The target was a bacterial restriction system protein with an Mrr-like N-terminal domain: MLHKEDLPRLVEECLRINGGSASIVEVCKYVWDNYENELRNSGDLFFTWQYDIRWAATQLRISGVMKEADYSPKGVWELADNIRHK

The starting binder was an antibody Fv: VH: QVQLQQSGPRLVRPSQTLSLTCAISGDSVSSRENVWSWIRQSPSRGLEWLGRTYLVYRWRNDYAVSVKSRITVNPDTSRNQFTLQLNSVTPEDTALYYCARVNIYNYGGNQNGFDYWGQGTLVTVSS VL: QSALTQPASVSGSPGQSITISCTGTSSEVGGYNRVNWYQQHPDKAPKVLLYEDSNRASGVSSRFSGSKSGNTASLTISGLQAEDQADYHCSSFLSSKRYVFGGGTKLTVL

The two are predicted to dock like this:
């Protein structure tokens, strides 16, 4: 079972596996391909997760994990240059 | 301390299959933080990445276009190792082969840096 | 399967600064692709030197610096020392989930 608050972690995971950047479509495909069963068992999130994943990107930007949209190609999400997992 | 120890034959005949093993100590091949790659080096091509394997909720692979029809990279969780299998080799496959790790969370070798390497195995493909 | 373009060799004297270039296409180096640099001494595996264009790996001297302009990434070594004599490789991770390396540069310290 996933909650909306799990989505930032999944977006970060996707970006890291893909060398620090991925298109929004690639992020959505990654999450679906790897977490479909969890999403199907997550109530309303099953119907809203693609919308909520954009909220997740915003949380990653606020925390400094992702670059601001203005510093990335259109439709591409990127890790900030100095991100380290502690 | 993470160490990658390679093994495998050093001479392979053309058209045969090249098989190499990378044994891991100080880490787990099934760690979700790690991506395991094979890279080779030759005077004519320099360093050339061949492919990788990694675990999300299931094992995934990405392969270089140049070898994707001939390559397989497999984890072996029971022996804490991963292998390279390259089919139908030719003399152009003669190279020094390395296994290497990326930790997608690590410092100094973050999401794209190969931070630990095997010792290298020089494989000659010759009749 | 194209490699990134590096000079085959570069030389310098102790104390000098030298720069090694790494050139590719806009989809390989330019724009948003991230370039790593590796140092390789004879008979040793490569060791990551710089990551994400300009960040030094842990334990790497501040004499090593990186930059990128247009489709060219650059590694600069200031205060050249004898132990810097090695091969240097650049790499990039492409949007197709593949790594590409430069052809390598042999640095000779005279």
């Amino acid at each position: 079972m996933l909650h909306k608050e799990d989505l930032p972690r999944l977006v970060e995971e996707c970006l890291r596996i893909n060398g620090g950047s991925a298109s929004i479509v690639e992020v959505c495909k990654y999450v679906w391909d790897n977490y479909e069963n969890e999403l199907r068992n997550s109530g309303d999130l099953f119907f809203t997760w693609q919308y909520d994943i954009r909220w997740a990107a915003t949380q990653l930007r606020i925390s400094g994990v992702m670059k601001e949209a203005d510093y990335s190609p259109k439709g591409v999400w990127e890790l900030a240059d100095n991100i380290r997992h502690k | 301390q993470v160490q990658l120890q390679q093994s495998g034959p050093r001479l392979v005949r053309p058209s045969q299959t090249l098989s190499l093993t990378c044994a891991i100590s100080g880490d787990s091949v099934s760690s979700r933080e790690n991506v395991w790659s094979w890279i080779r080096q030759s005077p004519s091509r320099g360093l050339e990445w061949l492919g990788r394997t990694y675990l999300v909720y299931r094992w995934r692979n990405d392969y270089a276009v140049s070898v994707k029809s001939r390559i397989t990279v497999n984890p072996d969780t029971s022996r804490n190792q991963f292998t390279l299998q390259l089919n139908s080799v030719t003399p152009e496959d003669t190279a020094l082969y390395y296994c290497a790790r990326v930790n997608i969370y690590n410092y100094g070798g973050n999401q794209n840096g190969f931070d630990y390497w095997g010792q290298g195995t020089l494989v000659t493909v010759s009749s | 399967q194209s490699a990134l373009t590096q000079p085959a060799s570069v030389s310098g004297s102790p104390g000098q600064s030298i720069t090694i270039s790494c050139t590719g296409t806009s989809s390989e180096v330019g724009g948003y692709n991230r370039v790593n640099w590796y140092q390789q001494h004879p008979d040793k595996a490569p060791k990551v030197l710089l990551y994400e264009d300009s960040n030094r790996a842990s334990g790497v001297s501040s004499r090593f610096s990186g930059s990128k302009s247009g489709n060219t990434a650059s590694l600069t070594i200031s205060g050249l020392q004898a132990e810097d004599q090695a091969d240097y490789h650049c790499s990039s991770f492409l949007s197709s989930k593949r790594y590409v390396f430069g052809g390598g540069t042999k640095l000779t310290v005279l």

The site centred on target R16, I17, N18 and G19, where a helix runs into a loop. The starting VH gripped this stretch and reached a second helix at Y30, N34 and Y35, while VL lay against N18, G19, P73 and the charged patch of K67, D81 and R84. Binder residues carry a VH or VL label, unlabelled residues are the target's, and numbering is sequential along each chain. Every structure and binding outcome described here was predicted by computation, not measured.

## Trial 1: VH Y57N, Y105F and Q111I

Together, VH Y57N, Y105F and Q111I ranked far higher than the start and were carried forward. In CDR-H2, VH N57 kept the tyrosine's contact with Y35 and added hydrogen bonds to E38 and the N34 backbone. In CDR-H3, VH F105 stayed on R16 but left H85, and VH I111 covered R16 as well as G19. The pose also shifted, and this trial alone could not divide the credit.

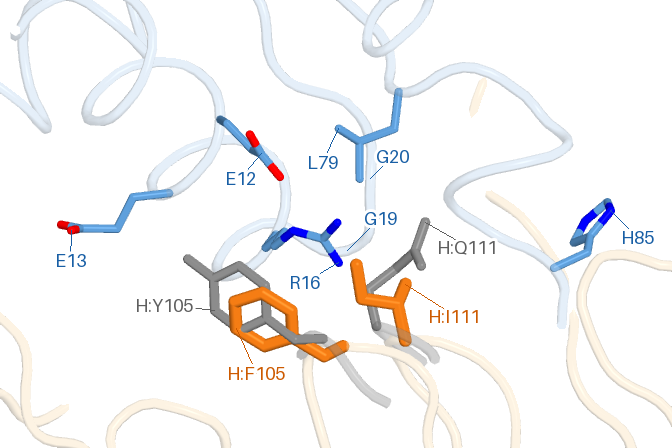
VH Q111I and Y105F near target R16, G19 and H85, with old side chains gray, new ones orange and target residues blue. Throughout, dashed lines are the polar contacts of just the one model drawn; only those that persist from model to model count as bonds in the text.

## Trial 2: VL G31R

VL G31R came out behind the best design so far in the prediction. The CDR-L1 glycine had made no lasting contact, and arginine only grazed S23, P73, G75 and V76. The binder shifted, giving VL R34 a salt bridge to E26 but drawing VH V56 off N34 and Y35, apparently a poor exchange.

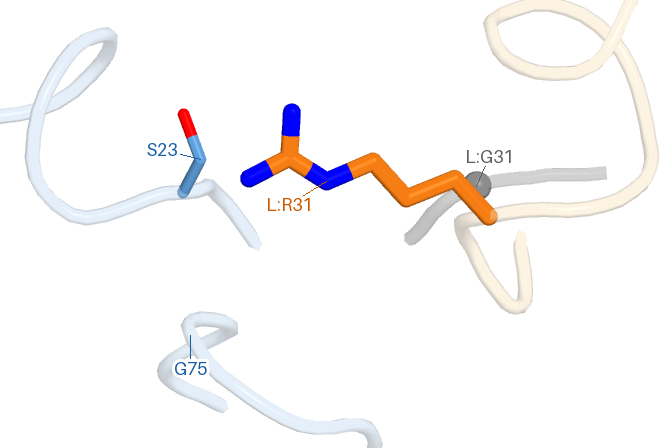
VL G31R near target S23 and G75, with the old binder laid onto the new pose.

## Trial 3: VH V56N and N57R, VL F93Y

VH V56N and N57R with VL F93Y ranked far lower. VH N56 traded nonpolar packing for hydrogen bonds to E13 and Y30. VH R57 formed a salt bridge with E38 but lost the bond to the N34 backbone, while VL Y93 bonded to the I17 backbone. The new polar contacts may not have repaid the cost of shedding water.

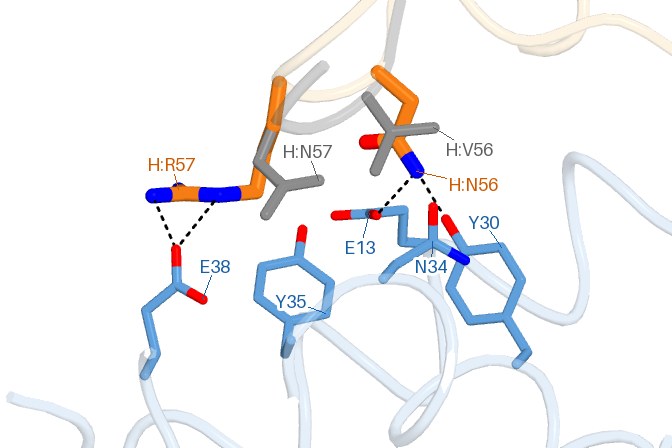
VH V56N and N57R among target E13, Y30, N34, Y35 and E38.

## Trial 4: VH I111Q

The reversion VH I111Q was predicted to be harmful. Isoleucine had rested on R16 and G19, whereas glutamine found no stable partner, and VL lost its packing against R84 and H85. This isolated part of the first trial's gain and suggested that the spot suits a nonpolar side chain.

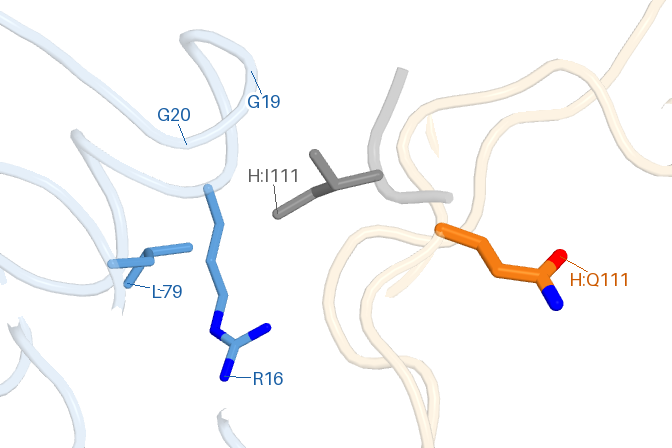
VH I111Q beside target R16, G19, G20 and L79.

## Trial 5: VH F105Y

VH F105Y, another reversion, was predicted to be harmless, ranking about level, and phenylalanine was kept. Either ring lay against R16, so the hydroxyl seemed to matter little. VH I111 lost its own contact with R16 at no evident cost.

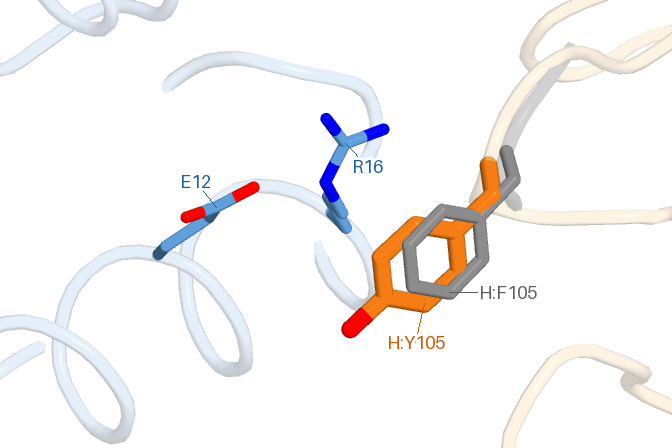
VH F105Y beside target E12 and R16.

## Trial 6: VH R58Y, VL R34W and Y51K

Combining VH R58Y with VL R34W and Y51K gave a design that ranked lower. VH Y58 bonded to N37 in place of the D33 backbone. VL W34 lay on R84 and H85, relieving the arginine's closeness to positive K67 and R84 but forfeiting its salt bridge to D81. VL K51 lost the tyrosine's hold on H85. Any of these losses could have contributed.

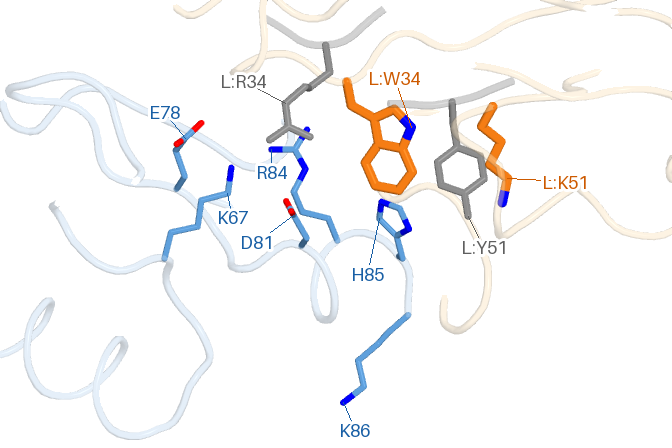
VL R34W and Y51K near target K67, D81, R84 and H85.

## Trial 7: VH N106Y and Y107S, VL Y32H

VH N106Y and Y107S with VL Y32H came out behind in the prediction. VH Y106 gave up the asparagine's contacts with the R84 backbone and K86, and VH S107 only brushed K86, where tyrosine had packed. VL H32 retained P73 but not S21 or V76, suggesting that the larger ring covered this patch better.

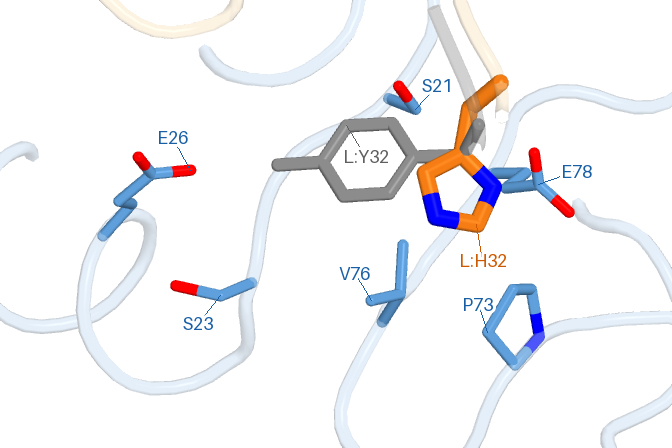
VL Y32H against target S21, P73 and V76.

## Trial 8: VH N106P

VH N106P came out ahead in the prediction and became part of the best design so far. Proline surrendered the hydrogen bond to the R84 backbone and touched the target only lightly. Nearby, however, backbone-to-backbone hydrogen bonds formed from VH G108 to K86 and from VH I111 to R84. Proline restricts its own backbone, so it probably helped by shaping CDR-H3.

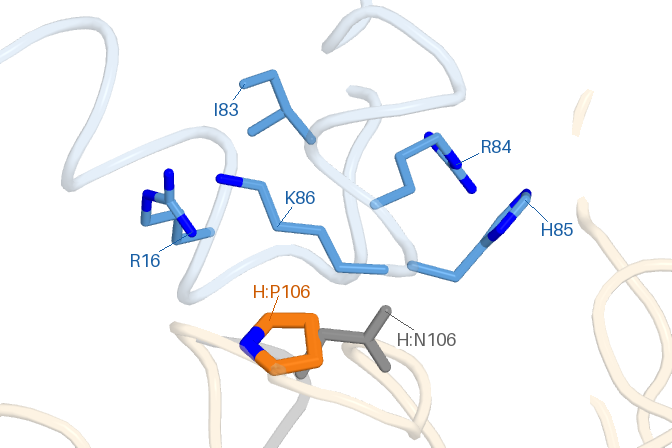
VH N106P near target R16, I83, R84, H85 and K86.

## Trial 9: VH N57G

With VH N57G, the design ranked far lower than its proline-bearing parent. No reliable pose emerged, so new contacts could not be read. Glycine removed the side chain that had engaged N34, Y35 and E38, and may also have loosened CDR-H2.

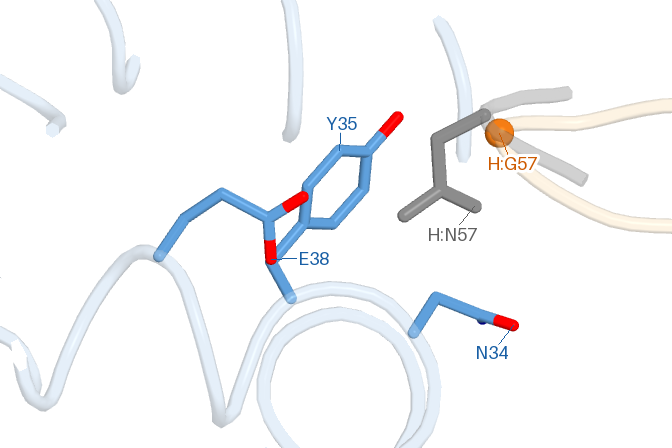
VH N57G beside target N34, Y35 and E38.

## Trial 10: VH F105W

VH F105W was predicted to be harmful. Tryptophan kept R16 and reached E12, but VH R60 stopped packing against N34 and VH I111 against R16. The latter loss had been tolerated in trial 5, so the larger ring may have cost more by nudging the wider interface.

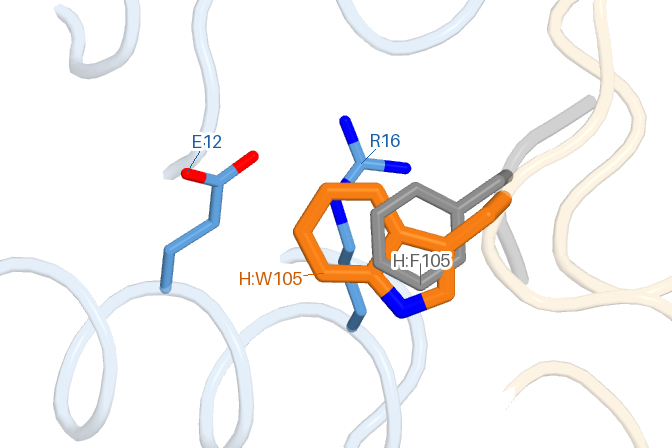
VH F105W beside target E12 and R16.

## Trial 11: VH R58S and P106I, VL Y51T

VH R58S and P106I with VL Y51T fell far behind in the prediction. None of the new residues held a contact, whereas VL Y51 had rested on H85 and the other two had skimmed the target. The backbone bond from VH I111 to R84 also vanished, consistent with a shaping role for proline, though the mutations were not separated.

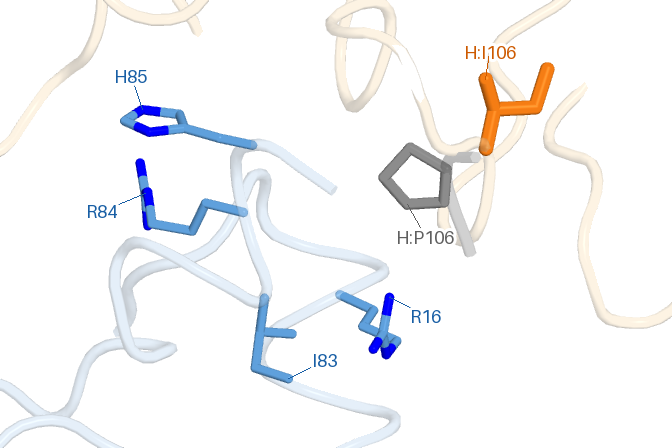
VH P106I near target R16, I83, R84 and H85.

## Trial 12: VH I111Q, VL R34E and F93L

The set of VH I111Q, VL R34E and VL F93L ranked far lower. VH Q111 bonded to the R16 backbone but let go of R84, and VL L93 kept N18 without G19. Glutamate might seem suited to nearby K67 and R84, yet VL E34 engaged neither and lost the arginine's salt bridge, by then with E78. Only the VH mutation had been tried alone, when it also ranked lower.

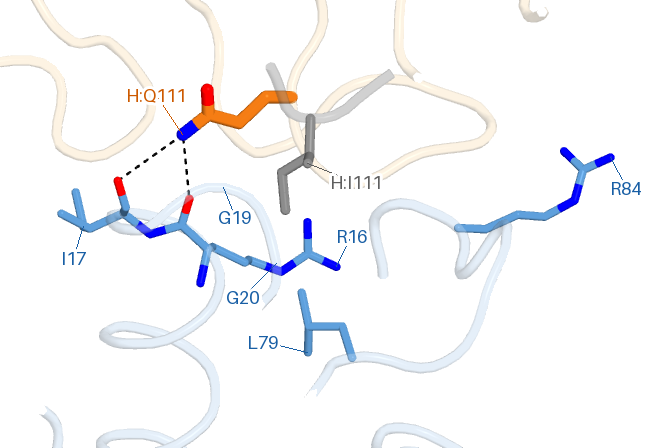
VH I111Q among target R16, G19, L79 and R84.

## Trial 13: VH R58G, R60N and I111F

VH R58G, R60N and I111F were jointly predicted to be very harmful. VH G58 lost a light touch on D33 and N34, and VH N60 kept a hydrogen bond to N34 without the arginine's backbone bond or packing. VH F111 spread onto G19, G20 and L79, but the CDR-H3 backbone bonds to R84 and K86 disappeared. Broader packing apparently could not offset these losses.

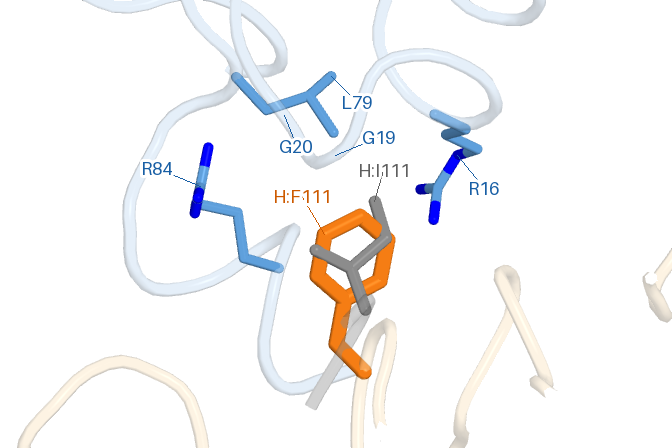
VH I111F among target R16, G19, G20, L79 and R84.

## Trial 14: VH R58H and N112P, VL F93Y

VH R58H and N112P with VL F93Y came out far behind in the prediction. VH H58 settled against N34 and VL Y93 again bonded to I17, but VH P112 lost the asparagine's packing and hydrogen bond at G19. The backbone bonds to R84 and K86 went too, so proline here may have distorted CDR-H3.

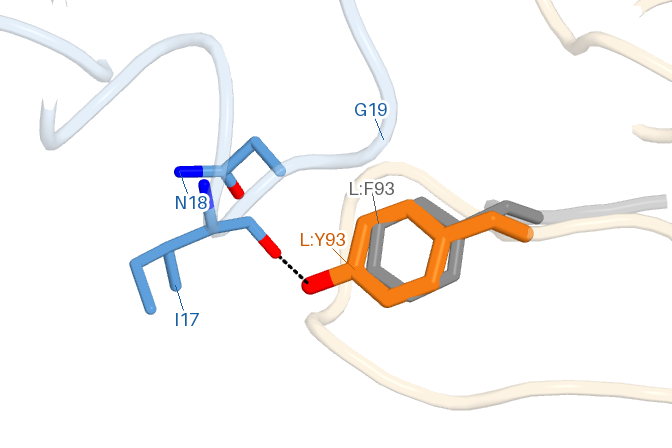
VL F93Y beside target I17, N18 and G19.

## Trial 15: VH Y54H, N57D and F105Y

A design with VH Y54H, N57D and F105Y ranked far lower and could not be placed with confidence. VH F105Y had been neutral earlier, which cast suspicion on the other two. Aspartate would bring a negative charge close to E38, and histidine would offer I17 a smaller, more polar ring.

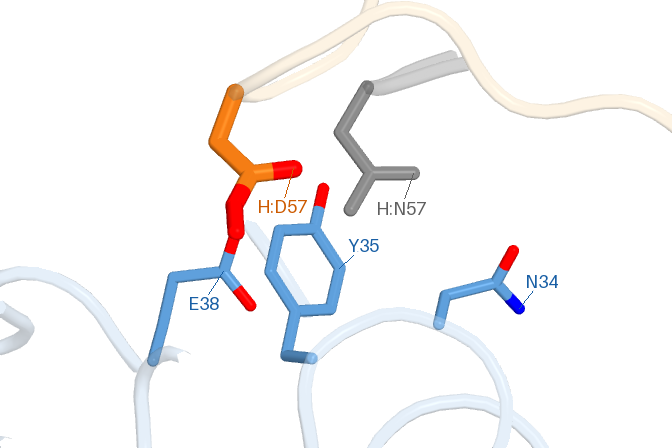
VH N57D beside target N34, Y35 and E38.

## Trial 16: VH R52I

VH R52I was predicted to be very harmful and left the pose uncertain. Arginine had donated a hydrogen bond to the I17 backbone, which the short, nonpolar isoleucine side chain cannot do.

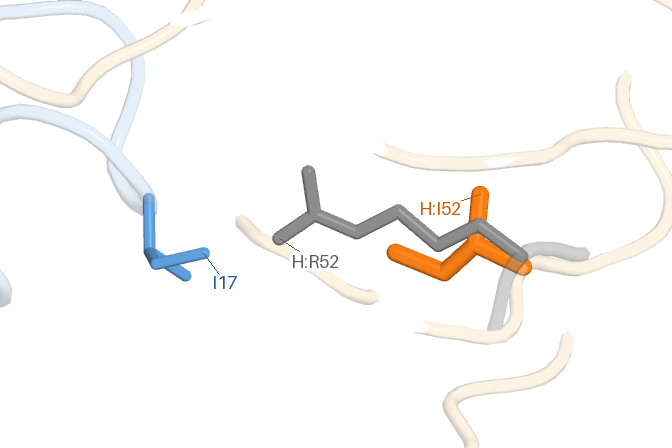
VH R52I near target I17, with the variant laid onto the earlier design's pose.

## Trial 17: VH R52Y

VH R52Y also ranked far lower, again without a dependable pose. Tyrosine can donate a hydrogen bond, so the two replacements together suggested that arginine's reach, flexibility or charge mattered at I17.

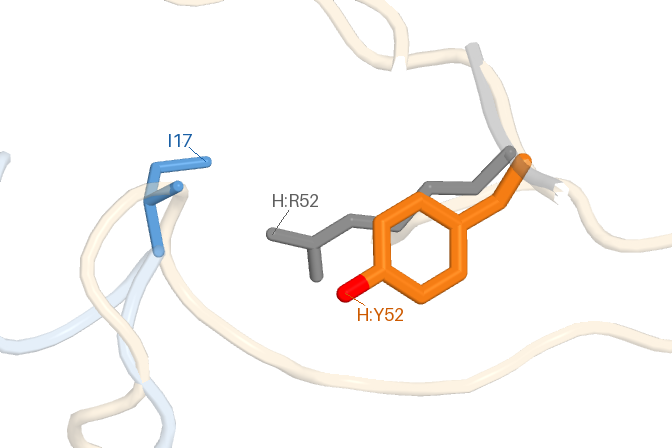
VH R52Y near target I17, with the variant laid onto the earlier design's pose.

## Trial 18: VH R60D, F105E and G108D

VH R60D, F105E and G108D came out far behind in the prediction, with no trustworthy placement. The original residues had held N34, R16 and the K86 backbone, respectively. The added acids may have been repelled by E12, E13 or D33, but no contacts were available to confirm this.

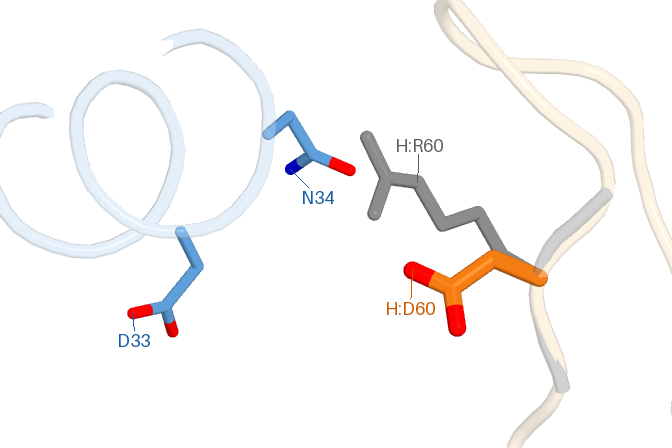
VH R60D near target D33 and N34, with the variant laid onto the earlier design's pose.

## The overall best design

The design from trial 8 ranked highest: VH: QVQLQQSGPRLVRPSQTLSLTCAISGDSVSSRENVWSWIRQSPSRGLEWLGRTYLVNRWRNDYAVSVKSRITVNPDTSRNQFTLQLNSVTPEDTALYYCARVNIFPYGGNINGFDYWGQGTLVTVSS VL: QSALTQPASVSGSPGQSITISCTGTSSEVGGYNRVNWYQQHPDKAPKVLLYEDSNRASGVSSRFSGSKSGNTASLTISGLQAEDQADYHCSSFLSSKRYVFGGGTKLTVL

It carried VH Y57N, Y105F, N106P and Q111I, ranked far higher than the start and had a confidently predicted interface.

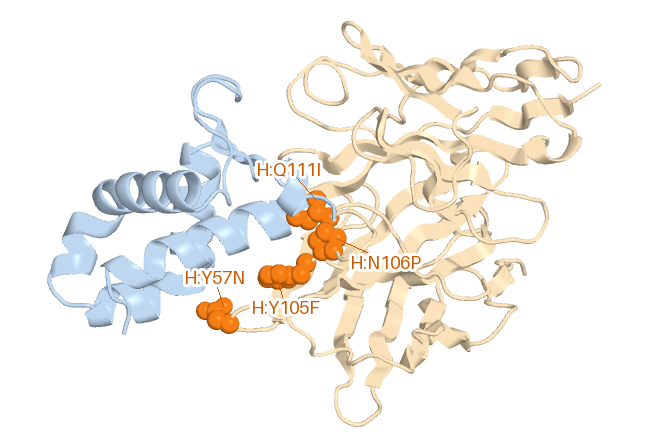
The whole final complex, with the target pale blue, the binder pale orange and side chains that differ from the start as orange spheres.

## What the target wants

At the central R16 to G19 stretch, the predictions favored hydrogen bonds to the target backbone surrounded by nonpolar packing. VH R52, VH N112 and the VH I104 backbone supplied the bonds, while VH Y54, VH I111, VL F93 and phenylalanine or tyrosine at VH 105 packed around them. The helix bearing N34 and E38 suited a neutral hydrogen-bonding asparagine at VH 57, supported by VH R60. Toward R84 and K86, the predictions favored proline at VH 106, probably because it positioned the CDR-H3 backbone. VL Y32, VL R34 and VL Y51 completed the interface, though they were changed only in combinations.

Single mutations argued against replacing VH R52 and against glycine at VH 57, tryptophan at VH 105, glutamine at VH 111 and arginine at VL 31. Every combination that added an acid also ranked far lower. Overall, the predictions favored preserving the backbone hydrogen bonds over adding side-chain contacts at their expense.